# Mutating a nanobody against a Nocardia fibronectin type-III domain-containing protein

The surface covered by this nanobody is a patch of strands and adjoining loops, with a mix of aromatic, aliphatic and charged side chains. It belongs to a fibronectin type-III domain-containing protein from Nocardia. Every structure and binding effect described here is predicted by computation, not measured.

Target sequence: MSCRAGLGGTAALRVAIEFSAAAPRSLVVSWSPDTVSGAHCKKLEYARIFLVALGTEPQRIYLDIVDRHPATSLQLSEALTAGEYAIEIDAYGSASWGDGRLDARGRSTSFTVV

Starting nanobody sequence: QVQLQESGGGLVQAGGSLRLSCTTSGFTFSKYGMSWFRQAPGEEREFVGAISKSGKATDYADSVKGRFTISRDNAKNTFYLQMNSLKTEDTAVYYCARAGGSPDLSSSTVWGQGTQVTVSS

Structure prediction before any mutation:
């Protein structure tokens, strides 16, 4: 469930990542609302998933768009440059499907790609 | 192996329409999201839009919202971009890509060959 601020503000998400011990560029990402759910919170319907480079050339690299389930598996490219990264999630409820208005956003803790 | 082939590009006058197709093979198409990217001469490759594996969720770059529509036909392993109200700024090579991993412009296994779209004034 996500809650939208009254004048269309973007709600916070908690974004969790878990890397495979055997495959250091394979991970599961999951996300959930960072606010207490209530009667006026709406279900998140889909999310855009980005890889964010945190160095001197900040970039947001599109990874996927997923619906129905607030988690997915990701495979980071072997060609990815060594550096610091995070996963960022833009999430949307059903009222945003025709509008495209961002309902919630969150970013994982940073991690190192070597 | 994984193959993506774009088609449907060409020369069109501003205000016109084109439909691009991306035919896929070598993977289970219905298990992946798909995306369109484009690259103009001297520019970086730019995100155009994406569709989830179910086809239910779509997203578009602000520059194309309301003019471009993405769809997929899982029975034909084909992914489409309908482009309406074309502008000269839409002139680019258009690429389809399989979502779910970091795109790597140096790797042809994730990207198609591209199809040229040229919009004249």
């Amino acid at each position: 469930m996500s809650c939208r601020a009254g004048l269309g503000g973007t709600a916070a998400l908690r974004v969790a990542i878990e890397f495979s011990a055997a495959a250091p560029r394979s991970l599961v990402v999951s996300w959930s609302p960072d606010t207490v759910s209530g009667a006026h919170c709406k279900k998140l319907e889909y999310a855009r998933i980005f890889l964010v480079a945190l160095g001197t050339e900040p970039q947001r690299i599109y990874l996927d768009i997923v619906d129905r389930h607030p988690a997915t598996s990701l495979q980071l490219s072997e060609a990815l440059t060594a550096g610091e990264y995070a996963i960022e999630i833009d999430a949307y409820g059903s009222a945003s499907w025709g509008d495209g208005r961002l309902d919630a956003r969150g970013r994982s803790t940073s991690f190192t790609v070597v | 192996q994984v193959q993506l082939q774009e088609s449907g590009g060409g020369l069109v006058q501003a205000g016109g329409s084109l439909r691009l197709s991306c035919t896929t093979s070598g993977f289970t198409f219905s298990k992946y999201g798909m995306s369109w990217f484009r690259q103009a001469p001297g520019e970086e490759r730019e995100f155009v839009g994406a569709i989830s594996k179910s086809g239910k969720a779509t997203d578009y770059a602000d520059s194309v919202k309301g003019r471009f529509t993405i769809s997929r036909d899982n029975a034909k392993n084909t992914f489409y971009l309908q482009m309406n109200s074309l502008k000269t700024e839409d002139t680019a090579v258009y690429y389809c890509a399989r979502a779910g991993g970091s795109p790597d412009l140096s790797s042809s296994t994730v990207w198609g060959q591209g199809t040229q779209v040229t919009v004249s004034s």

Numbering runs sequentially along each chain and follows no antibody scheme. At the start, the binder's CDR2 lies against target Y46, R48, Y62, I65, D67 and W97. Its CDR3 meets target L63, D64 and S77, and its framework residue F47 rests on target Y62. Each variant is compared with the working design, meaning the best one so far.

## S54->Y

S54->Y, in CDR2, comes out behind the starting design in the prediction. The serine hydrogen-bonds to target D67, and a bulky tyrosine probably cannot put its hydroxyl in the same place. The variant has no reliable placement on the target, so its new contacts are unknown. Serine stays.

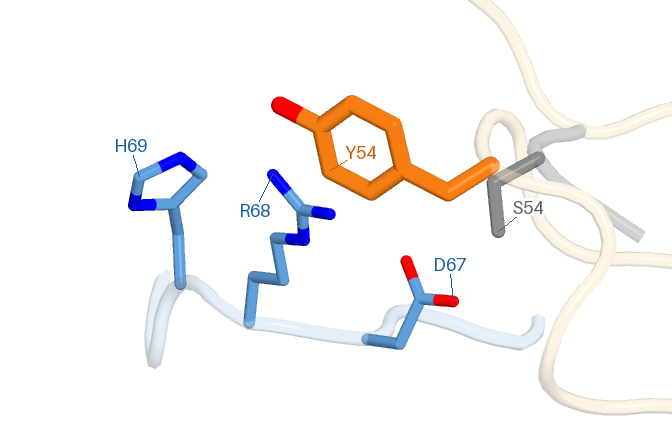
S54->Y near target D67, R68 and H69, with the old side chain in gray, the new one in orange and target residues in blue. These views use one predicted model apiece and draw its polar contacts as dashes; the discussion ignores those that don't recur across predictions.

## K56->L

The prediction puts K56->L, also in CDR2, behind. The lysine lies against target W97 but brings its positive charge near target R68. Leucine would remove that repulsion, yet the variant cannot be placed with confidence, and the contacts leave the loss unexplained. Lysine is kept.

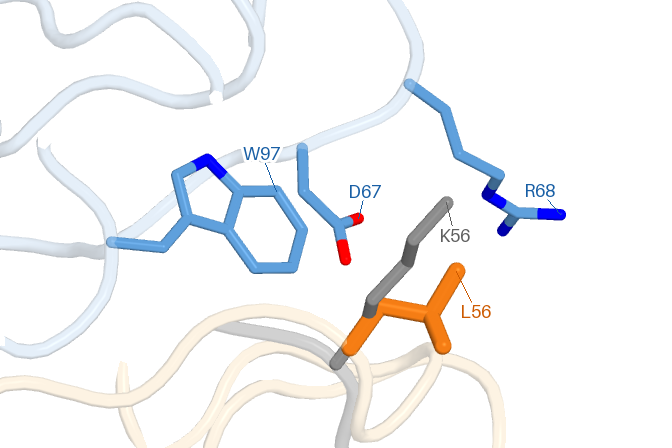
K56->L with target D67, R68 and W97.

## P103->G

With P103->G in CDR3, the design falls behind. The proline only grazes target Y62, and the variant's position on the target is uncertain. Proline restricts the backbone while glycine frees it, so the cost may lie in a looser loop. The mutation is dropped.

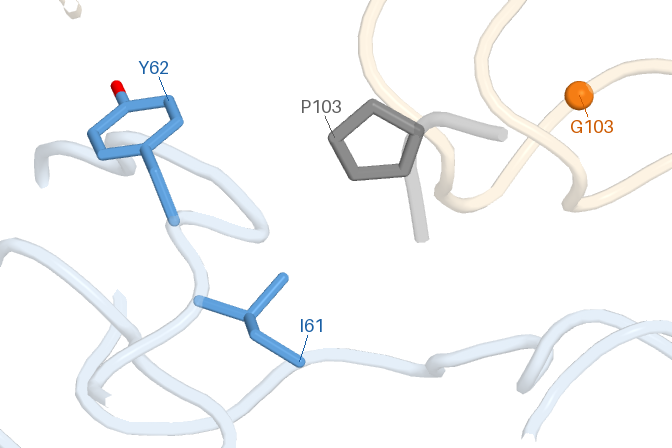
P103->G, with the variant overlaid on the earlier design's pose, beside target I61 and Y62.

## D59->E

D59->E, in CDR2, trails in the prediction. The aspartate sits against target R48 and forms a salt bridge with it. Glutamate carries the same charge one methylene farther out, which may spoil the pairing, although there is no trustworthy model of the variant complex to check. The starting sequence remains the working design.

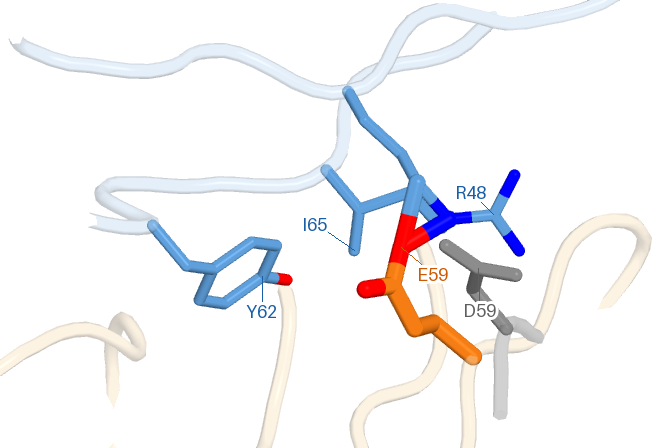
D59->E with target R48, Y62 and I65.

## G33->S

G33->S, in CDR1, comes out far ahead in the prediction. Glycine hardly reaches target D64, whereas serine hydrogen-bonds to D64 and to the backbone of target I65. A small hydroxyl side chain seems well suited to these nearby polar groups.

Contacts change elsewhere too. Binder G101 and S102 gain backbone-to-backbone hydrogen bonds with target Y62, S102 settles against target I61, and binder A50 loses contact with Y62. Part of the benefit may therefore come through CDR3. S33 joins the working design.

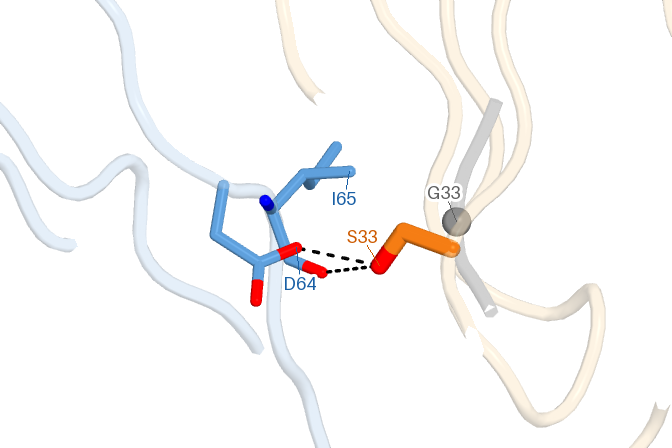
G33->S with target D64 and I65.

## A99->M

A99->M, in CDR3, moves ahead of the working design. With S33 present, the alanine has no consistent target contact, while methionine lies along target Y62, L63 and D64. Its long, flexible, uncharged side chain plausibly fills space that alanine leaves open.

The binder also shifts. Its G100 gains a backbone-to-backbone hydrogen bond with target Q75, and the contacts just acquired by G101 and S102 disappear. M99 is carried forward alongside S33.

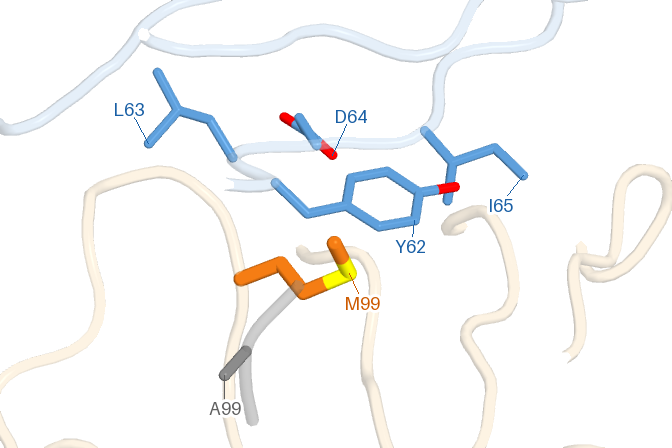
A99->M with target Y62, L63, D64 and I65.

## D59->V

The CDR2 mutation D59->V lands far behind in the prediction. In the working design, the aspartate touches target R48 and Y62, with a salt bridge to the first and a hydrogen bond to the second. Valine touches target Y46, R48 and I65 but can make neither polar interaction.

The binder moves, and its S33, M99 and G100 lose their links to target I65, D64 and Q75, respectively. Taken with the glutamate result, this suggests that both charge and length matter here. Aspartate stays.

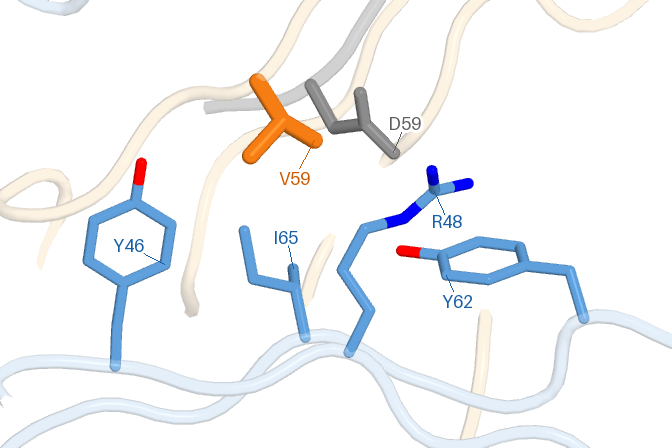
D59->V with target Y46, R48, Y62 and I65.

## L105->P

L105->P, in CDR3, comes out about level with the working design. Neither residue keeps up a contact with the target, which may explain why even a backbone-restricting proline is tolerated. The mutation is not adopted.

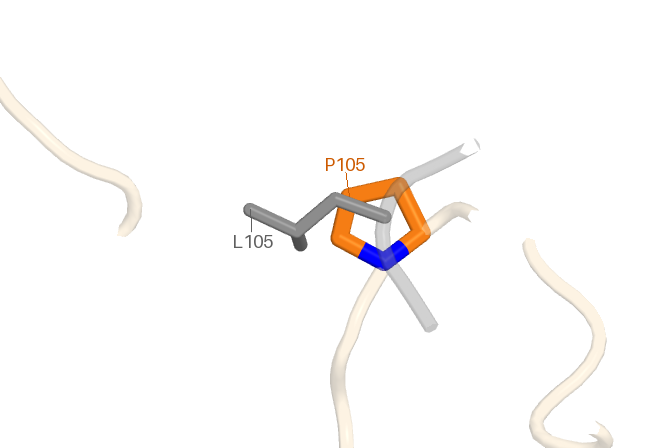
L105->P, with no target residue near enough to draw.

## S52->N

In the prediction, S52->N in CDR2 finishes behind. Serine and asparagine both rest on target I65 and hydrogen-bond to target D67, so the contacts do not explain the difference. The larger amide may simply fit less comfortably. Serine is retained.

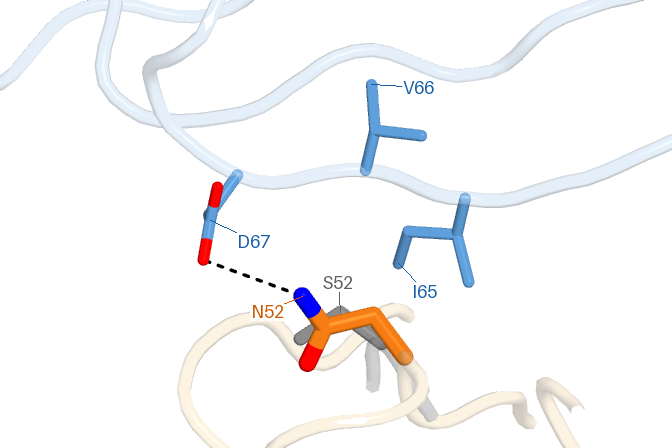
S52->N with target I65, V66 and D67.

## M99->D

M99->D, in CDR3, puts the design far behind. Methionine's contacts along target Y62, L63 and D64 give way to a negative charge close to the negative D64. Binder S52 also leaves target I65, and binder D59 loses its packing and hydrogen bond with Y62, although binder A50 regains contact there. Lost packing and charge repulsion probably both contribute. Methionine stays.

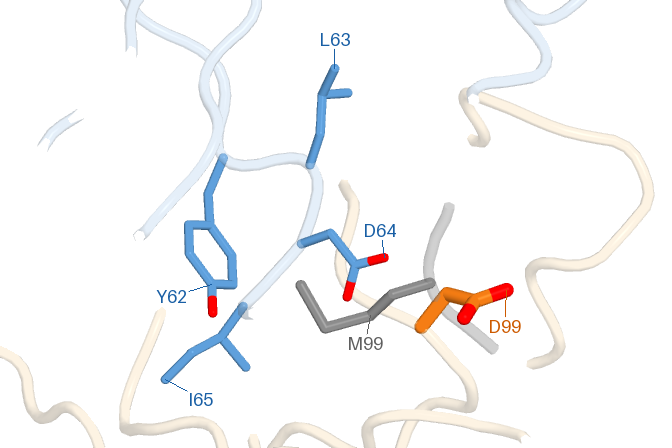
M99->D with target Y62, L63, D64 and I65.

## S102->H

The prediction for S102->H, in CDR3, is essentially a tie. The serine only brushes target L51, I61, L63, Q75, L76 and S77, and histidine only brushes Q75. Elsewhere, binder A57 picks up a contact with target W97. Neither side chain at position 102 appears to contribute much in this pose, and the working design is unchanged.

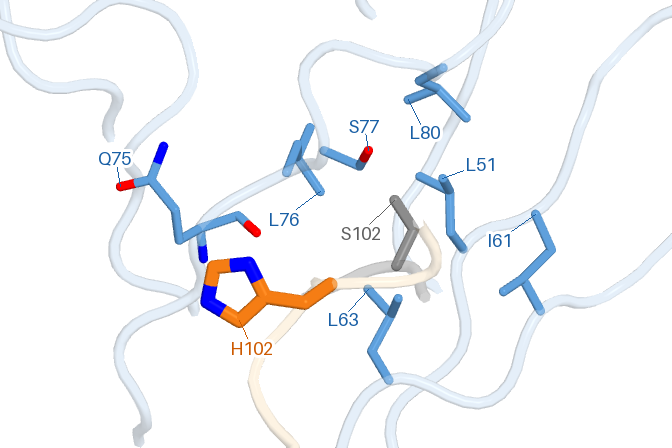
S102->H with target L51, I61, L63, Q75, L76, S77 and L80.

## S54->A

S54->A, in CDR2, comes out behind. Removing the hydroxyl removes the hydrogen bond to target D67, which alanine scarcely touches. Binder K56 gains a contact with D67, but this does not make up the loss. Since tyrosine also falls behind, the position seems to call for a hydroxyl on a short side chain. Serine is kept.

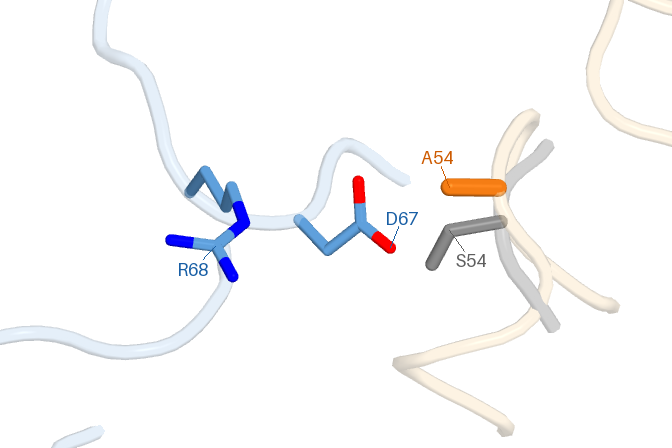
S54->A with target D67 and R68.

## S108->A

S108->A, in CDR3, runs roughly even in the prediction and is not carried forward. Neither residue engages the target steadily. Compare binder position 54, where the same substitution is costly: a hydroxyl appears to matter when it has a partner.

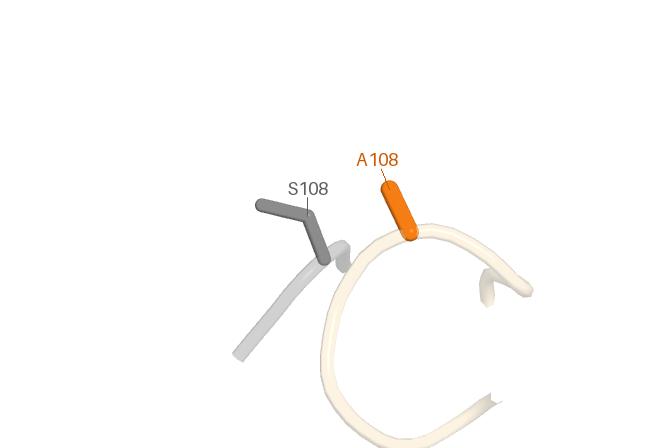
S108->A, with no target residue close enough to show.

## A57->F

With A57->F in CDR2, the variant drops behind. Alanine nestles against target Y46 and I65. Phenylalanine keeps Y46 and reaches target E45, D67 and A95, but both it and binder S52 lose I65. The ring seems too large for the alanine's niche, and its wider reach does not compensate. Alanine stays.

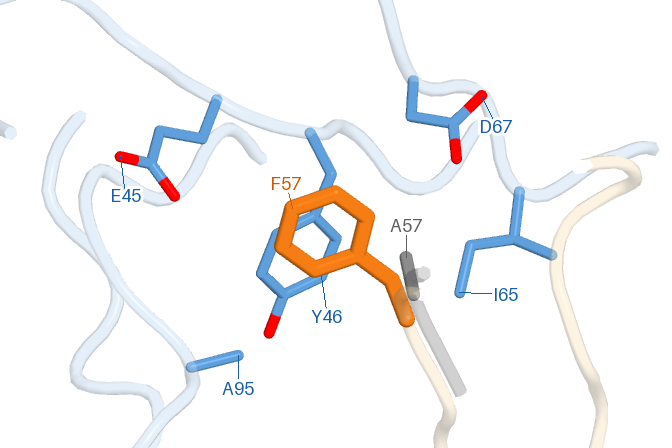
A57->F with target E45, Y46, I65, D67 and A95.

## S52->G

The prediction places S52->G, in CDR2, behind the working design. Serine's contact with target I65 and hydrogen bond to target D67 dwindle to glancing touches, although binder A57 now meets D67 and forms a backbone hydrogen bond to it. With asparagine also behind, serine appears to offer a suitable size as well as a hydrogen bond. It is retained.

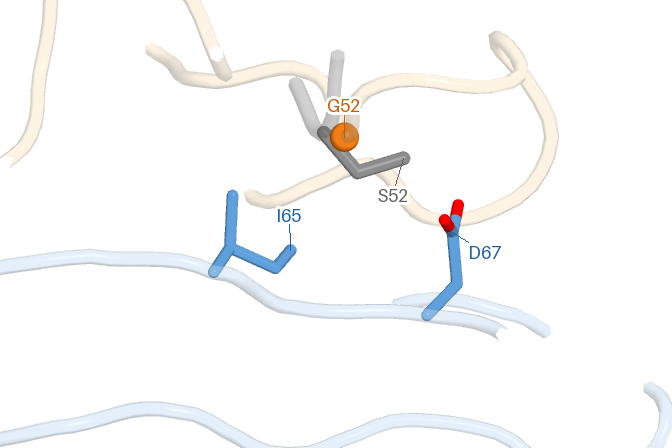
S52->G with target I65 and D67.

## A57->D

A57->D, in CDR2, ends up far behind in the prediction. Aspartate keeps alanine's contact with target Y46 but trades target I65 for target D67, bringing two negative charges together. Binder S52 loses I65, and binder K65 comes near the similarly charged target R48. Both mutations at position 57 disturb packing on I65, and the added repulsion may explain why this one costs more. It is not adopted.

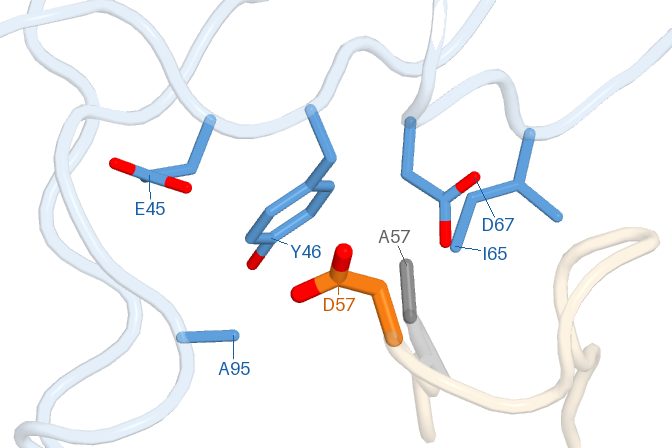
A57->D with target E45, Y46, I65, D67 and A95.

## The final design: G33->S + A99->M

The best design overall carries G33->S + A99->M. It comes out far ahead of the start in the prediction, with moderate confidence in its modelled interface.

Final nanobody sequence: QVQLQESGGGLVQAGGSLRLSCTTSGFTFSKYSMSWFRQAPGEEREFVGAISKSGKATDYADSVKGRFTISRDNAKNTFYLQMNSLKTEDTAVYYCARMGGSPDLSSSTVWGQGTQVTVSS

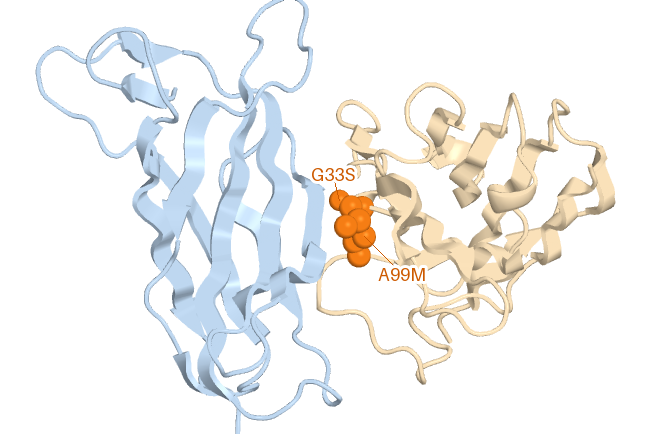
The whole final complex, with the target in pale blue, the binder in pale orange and the side chains from G33->S + A99->M as orange spheres.

## What this target wants from a binder

The predictions favor a binder that follows the target strand from Y62 to I65 and pairs with the charges around it. Binder position 33 does best with serine, whose hydroxyl reaches target D64 and the I65 backbone. Position 99 favors a long, uncharged methionine along the same strand. Binder F47 on target Y62, and the G100 backbone bonded to target L63 and Q75, also belong to the modelled interface, though no variant tests them.

In CDR2, the predictions favor short side chains: serines at 52 and 54 to hydrogen-bond with target D67, alanine at 57 against target Y46 and I65, and aspartate at 59 for target R48 and Y62. They also favor keeping binder K56 and P103, for less clear reasons, while positions 102, 105 and 108 tolerate the mutations tried.

The predictions argue against enlarging the short CDR2 side chains or stripping their polar groups. The largest predicted losses come from removing the binder's acid opposite target R48 and from placing a new acid beside target D64 or D67.